User: An exposed phenylalanine sits on a loop at this site on a DUF192 domain-containing protein from a Flavobacteriaceae bacterium. How does a 66-residue minibinder engage it?

Target: MMPLKNKILSFIVGLTALTSISCKQSGKTQLKPTKINRAFIHEGNLQLNSKGEQKSHEFFIEIADDDYQRATGLMDRQSMKDNQGMLFIFPTERPLNFYMKNTYIGLDLIFANDKAEIIHIHKYAKPLDLSSISSVFPAMYVFEVNAGLTDQLNIEIGDDFSFNYLDEK

Starting binder: NEEEDEAAEELRQLMLAILRKMIERAEGDEEKRRELEESYEEIASMNIDELKEYLREMGISVFKEP

This is the structural model for those sequences.
């Protein structure tokens, strides 16, 4: 235990004053779940890089970069294509907590730091599961894809991605 | 309590596993690797009370709803 300086501990402490934000809305519990058919909107492109295989994988993405979009996420969607995903962008790197409330698509959640490096992957998140899914370390990005894709594409912690917006409106 | 301690310990092991993988992938960047190794040792050396305080300060819940 030679180094007593803990840079990860120091920078994280400053951010925890901003609560963990549940990015999916707390719902009402009295109504039967209602299917709402929301179509996928191609808002950007994302290139997911597997360093182990030296390959890149291309996705069409929706981008959730404000409070409302992040709270809604992929809720009420019935399906998503394997070349589609949703990229959540937060204003700062922070501890994140997600859940699968009102989410019918099984997902892999890819948590990344402010350099878009993958720090944690939560695999096979179950539809409608209200359990909290933690980023474990501070994250600035979450990329959600169909459950099982990170295994299929051999995406691992330490891999990275890049993305771009399409046209502004 | 015992449930909280077990949950915190499970999270410690997950954090250490993540850091280990990041260290492996940081080849060619000695500064980054050194920083990750320091974080690994710090987290690994915490007693359970220190660990729970660290997780709480990070905003990571280790407790189930009452």
């Amino acid at each position: 235990m030679m180094p007593l300086k803990n840079k990860i501990l120091s920078f994280i402490v400053g951010l925890t004053a901003l609560t963990s934000i549940s990015c999916k809305q707390s719902g009402k519990t009295q109504l039967k779940p209602t299917k709402i058919n929301r179509a996928f909107i191609h808002e950007g492109n994302l290139q997911l890089n597997s360093k182990g295989e030296q390959k890149s994988h291309e996705f069409f993405i929706e981008i959730a970069d404000d409070d409302y979009q992040r709270a809604t996420g992929l809720m009420d969607r019935q399906s998503m294509k394997d070349n589609q995903g949703m990229l959540f962008i937060f204003p700062t790197e922070r501890p994140l907590n997600f859940y699968m409330k009102n989410t019918y698509i099984g997902l892999d959640l890819i948590f990344a730091n402010d350099k878009a490096e993958i720090i944690h992957i939560h695999k096979y998140a179950k539809p409608l599961d209200l359990s909290s899914i933690s980023s474990v370390f501070p994250a600035m990005y979450v990329f959600e894809v169909n459950a099982g894709l990170t295994d299929q594409l051999n995406i691992e912690i330490g891999d990275d991605f890049s993305f771009n917006y399409l046209d502004e409106k | 309590n015992e449930e909280e301690d077990e949950a915190a310990e499970e999270l410690r092991q997950l954090m250490l596993a993540i850091l280990r993988k990041m260290i492996e992938r940081a080849e060619g960047d000695e500064e980054k690797r050194r920083e990750l190794e320091e974080s690994y040792e710090e987290i690994a050396s915490m007693n359970i009370d220190e660990l729970k305080e660290y997780l709480r300060e990070m905003g990571i819940s280790v407790f189930k709803e009452p």

Model: The binder's first helix lies against that residue, target F137, and reaches across V136, I119 and I157 toward acidic E156 and D159. Every structure and outcome here is computed, so binding is predicted rather than measured.

User: Binder M15 rests against target V136 and F137. What does M15I do?

Model: The modelled interaction gets much weaker, and no reliable pose emerges. Isoleucine branches close to the backbone, so it may fit poorly where flexible methionine lies along the loop. The starting design remains the parent sequence, the best so far and the basis for each new variant.

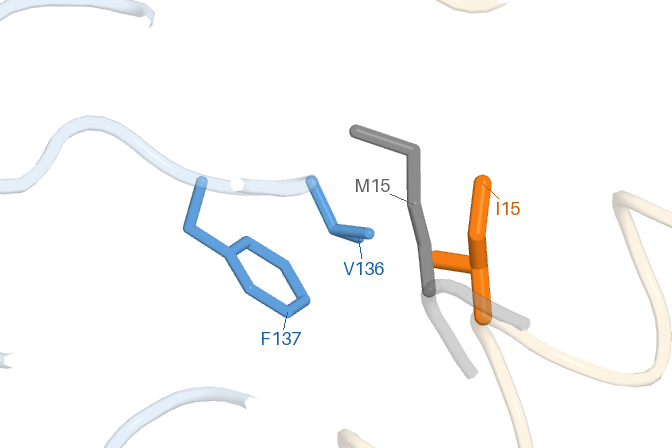
M15I beside target V136 and F137, with the old side chain gray, the new one orange and target residues blue. Dashes in these pictures mark polar contacts in a single prediction; the text counts only contacts that most of the models share.

User: What about K32F? That helix 2 lysine forms a salt bridge with target E117.

Model: It ranks lower, and the binder's placement becomes uncertain. Phenylalanine cannot pair with a carboxylate, which probably explains the loss. K32 stays.

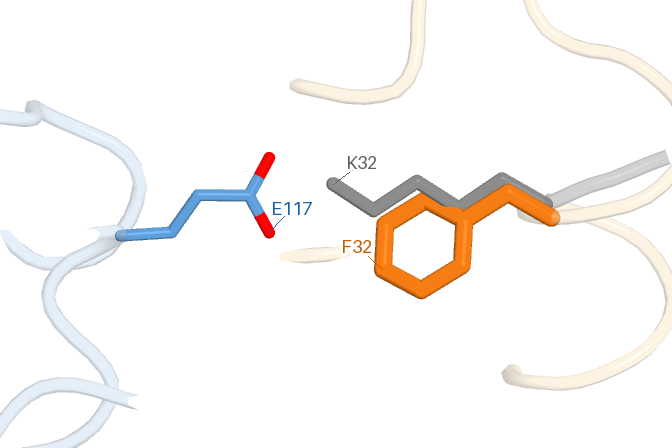
K32F superimposed on the parent's pose, with target E117.

User: And K21P+E38K+E41S? Binder K21 leans on target I157, while neither glutamate has a stable contact.

Model: This variant ranks far lower and is dropped. There is no trustworthy pose to inspect. Proline could disrupt helix 1, but its effect cannot be separated from the charge changes on helix 2.

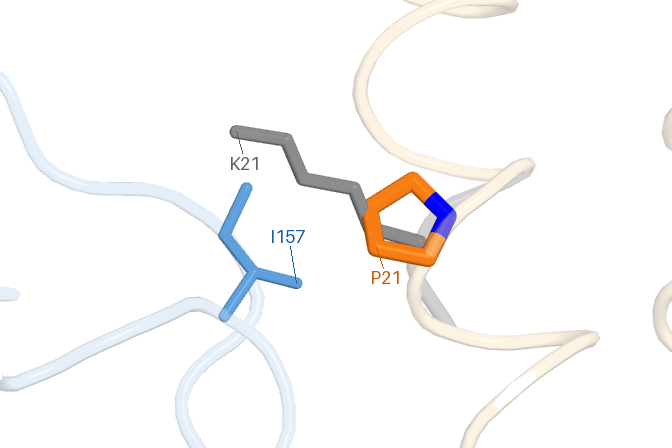
K21P overlaid on the parent's pose, with target I157.

User: Binder E35, on helix 2, has no consistent partner. Does E35D matter?

Model: The ranking is essentially unchanged, so the parent sequence keeps E35. In a shifted pose, aspartate only grazes target M1. Shortening an acid outside the interface apparently matters little.

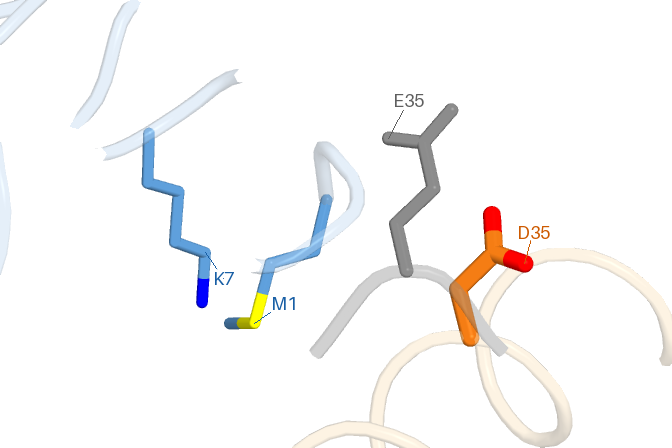
E35D with target M1 and K7.

User: In helix 3, binder M58 contacts target F137 and P138. What happens with M58L?

Model: The modelled interaction gets stronger, and M58L enters the parent sequence. The binder repositions, with L58 against target I12 and binder I60 gaining target P95. The benefit may come from this rearrangement more than from leucine's own contact.

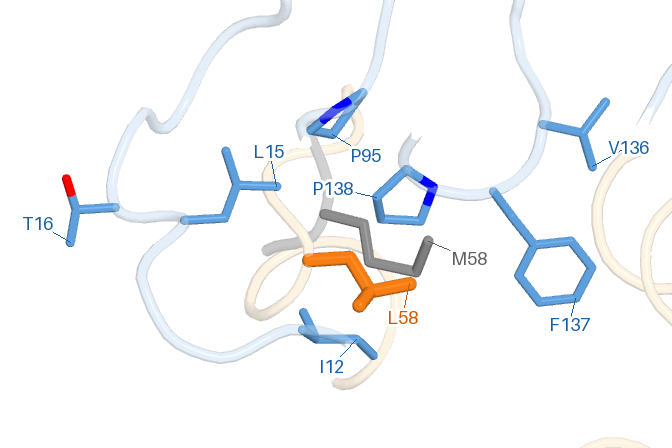
M58L with target residues including I12, P95, F137 and P138.

User: With binder loop residue I60 now against target P95, how does I60V fare?

Model: It ranks lower, so I60 is retained. No dependable pose is predicted, but valine is one carbon smaller and may not reach the proline as well.

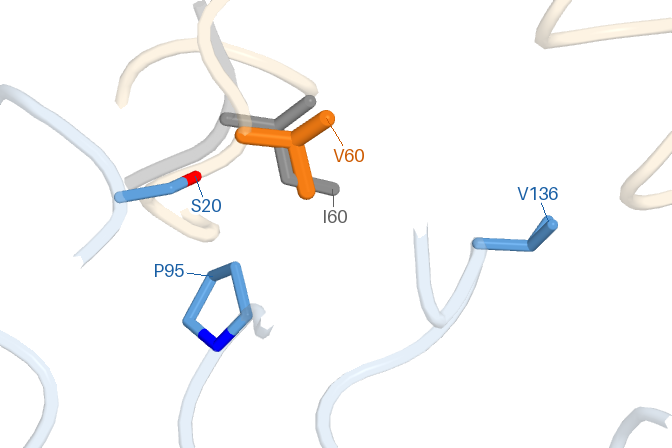
I60V placed on the parent's pose, with target S20, P95 and V136.

User: Binder R25 forms salt bridges with target E156 and D159 and touches G158. What does R25K change?

Model: This ranks higher and becomes the parent sequence. Lysine preserves those contacts from helix 1 and adds packing against target K51 and E156. As the pose adjusts, binder I18 gains target I119, and binder I43 meets target F137. The slimmer cation plausibly lets the helix settle better while still pairing with both acids.

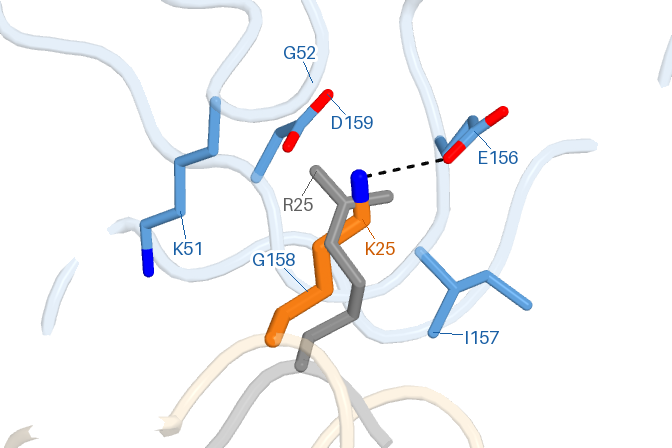
R25K with target residues including K51, E156, G158 and D159.

User: And M22H, where the helix 1 methionine lies against target I119?

Model: The modelled interaction weakens sharply, leaving no convincing pose. A rigid, polar ring probably suits this hydrophobic contact poorly. M22 stays.

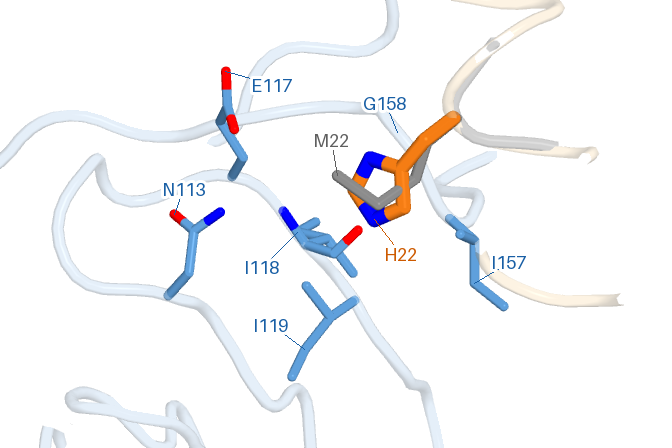
M22H superimposed on the parent's pose, near target E117, I119 and I157.

User: What about L14M+M15Q+I60F? Binder L14 just brushes target V136, M15 contacts V136 and F137, and I60 contacts P95.

Model: Together they rank higher, and all three are carried forward. M14 packs against target V136. Q15 keeps methionine's contacts and adds a hydrogen bond to the V136 backbone, while F60 spreads across target P95, V136 and F137. The pose moves, separating binder K25 from target K51 and binder I43 from target F137.

Fuller coverage of the loop may explain the gain, though no single mutation can take the credit. Glutamine, like methionine and unlike isoleucine, is unbranched near the backbone, which fits the earlier result at position 15.

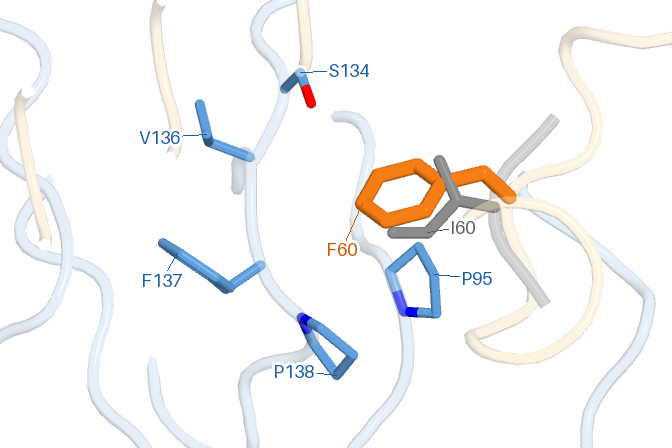
I60F with the earlier binder overlaid on the new pose, near target P95, V136 and F137.

User: Binder Y54, in helix 3, rests on target I8. How does Y54K compare?

Model: The modelled interaction is weaker, so Y54 remains. Lysine finds no lasting partner, and in the altered pose target P138 contacts binder F60 instead of L58. The tyrosine may help position this end of the binder.

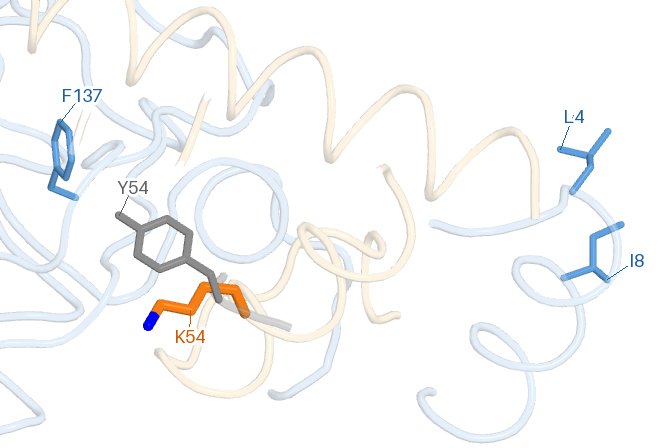
Y54K with target L4, I8 and F137.

User: Binder I18 touches target I119, H120, V136, F137 and I157. What comes of I18Y?

Model: It ranks far below the parent sequence, which keeps I18. Tyrosine still reaches target I119, F137 and I157 but loses H120 and V136. Binder L19 also leaves target F137, and binder K32 loses its salt bridge to E117. New contacts, a salt bridge from binder K21 to target E156 and packing of binder M22 on target G158, evidently do not compensate. The ring is probably too bulky for this central helix 1 position.

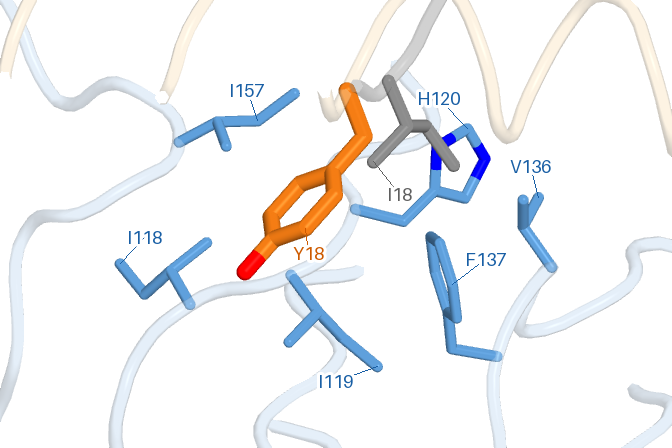
I18Y among target I119, H120, V136, F137 and I157.

User: What about F60N, at the binder ring lying across target P95, V136 and F137?

Model: A much weaker modelled interaction results, and F60 is kept. The binder shifts, and asparagine holds no stable contact. Alongside the valine result, this suggests that position 60 needs a sizeable hydrophobic side chain.

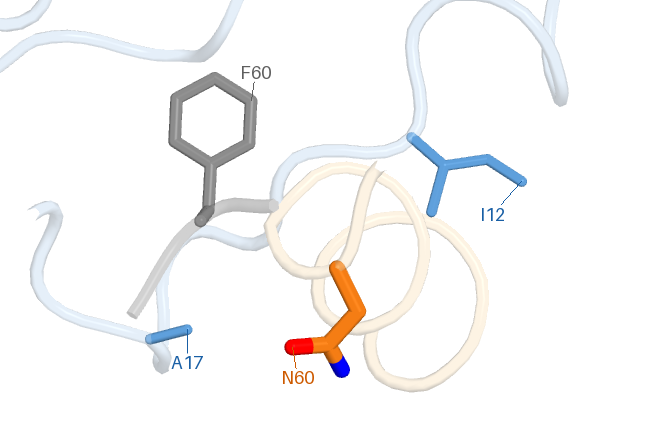
F60N with the earlier binder overlaid on the new pose, and target I12 and A17.

User: Binder E57, in helix 3, lacks a regular target contact. What does E57Y do?

Model: It ranks about level and is not adopted. Tyrosine merely skims target L15 and L18, outside the main site, which seems too little to matter.

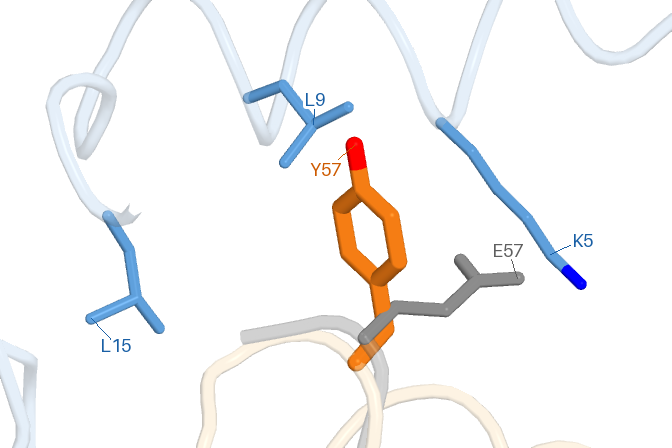
E57Y with target K5, L9 and L15.

User: And A17E? That helix 1 alanine has no persistent target contact either.

Model: The modelled interaction strengthens, so E17 joins the parent sequence. The pose changes, but glutamate also makes no steady contact. The contacts do not explain this gain.

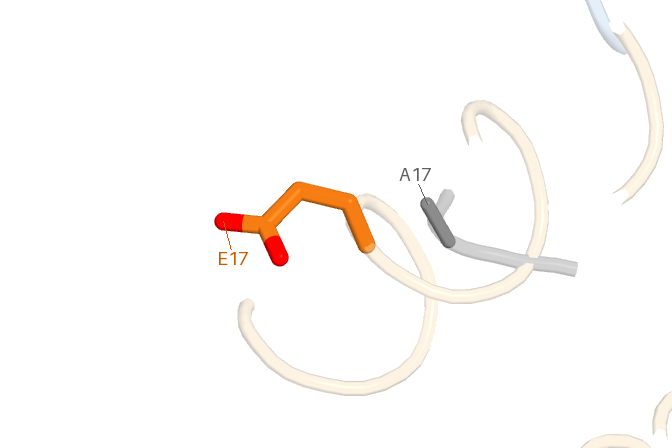
A17E, with no target residue near enough to draw.

User: How does L19Y+M22L+Y54E fare? Binder L19 lies against target F137, M22 against I119, and Y54 now only grazes F137.

Model: The combination ranks much lower and is discarded. In the shifted pose, Y19 still meets target F137, L22 contacts target I157 instead of I119, and E54 has no stable partner. Binder Q15 also loses its packing on target V136. Helix 1 may sit less well, but the blame cannot be assigned to one mutation.

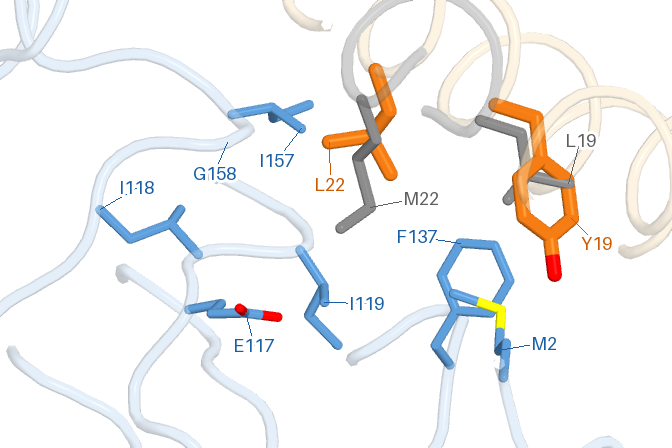
M22L and L19Y with target residues including I119, F137 and I157.

User: What about E37Q, at a helix 2 position without sustained target contact?

Model: The ranking holds roughly steady, and E37 stays. Although the pose moves, glutamine does not engage the target either, so this charge appears unimportant.

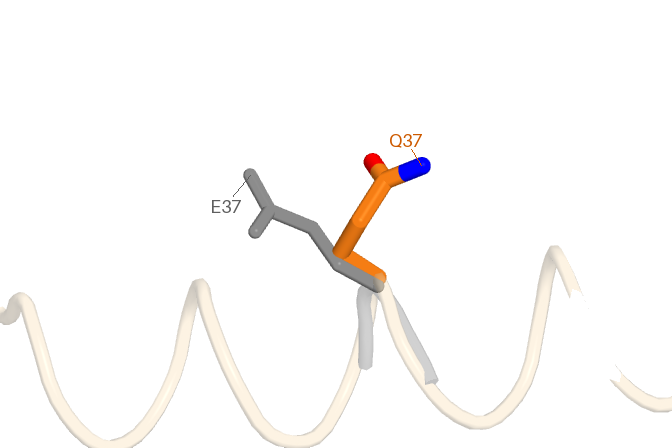
E37Q, with no target residue close enough to show.

User: Which design ranks highest overall, and what does this target want?

Model: The best carries L14M+M15Q+A17E+R25K+M58L+I60F. It ranks far above the start, and its interface is predicted with confidence.

Its sequence: NEEEDEAAEELRQMQLEILRKMIEKAEGDEEKRRELEESYEEIASMNIDELKEYLRELGFSVFKEP

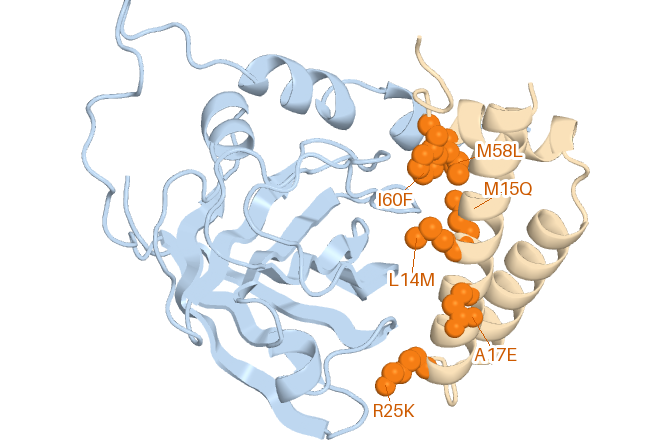
The final complex, with the target pale blue, the binder pale orange and side chains that differ from the start as orange spheres.

The predictions favor a largely hydrophobic face on binder helix 1. Compact I18 sits at its center, with flexible M22 against target I119 and the aliphatic part of K21 suited to target I157. Binder L11, M14 and L19 cover target V136 and F137, while position 15 suits a side chain unbranched near the backbone, with glutamine adding a hydrogen bond. Binder L58 ends up against target P138, and a large hydrophobic residue, F60, spans target P95, V136 and F137.

Around that core, they favor positive charges: binder K25 facing target E156 and D159, and binder K32 facing target E117. E17 is favored too, for no evident contact reason.

They disfavor isoleucine at binder position 15, a bulky ring at 18, histidine at 22, phenylalanine in place of K32, lysine in place of Y54, and smaller or polar residues at 60. Proline within helix 1 is also suspect, although it appears only alongside other mutations.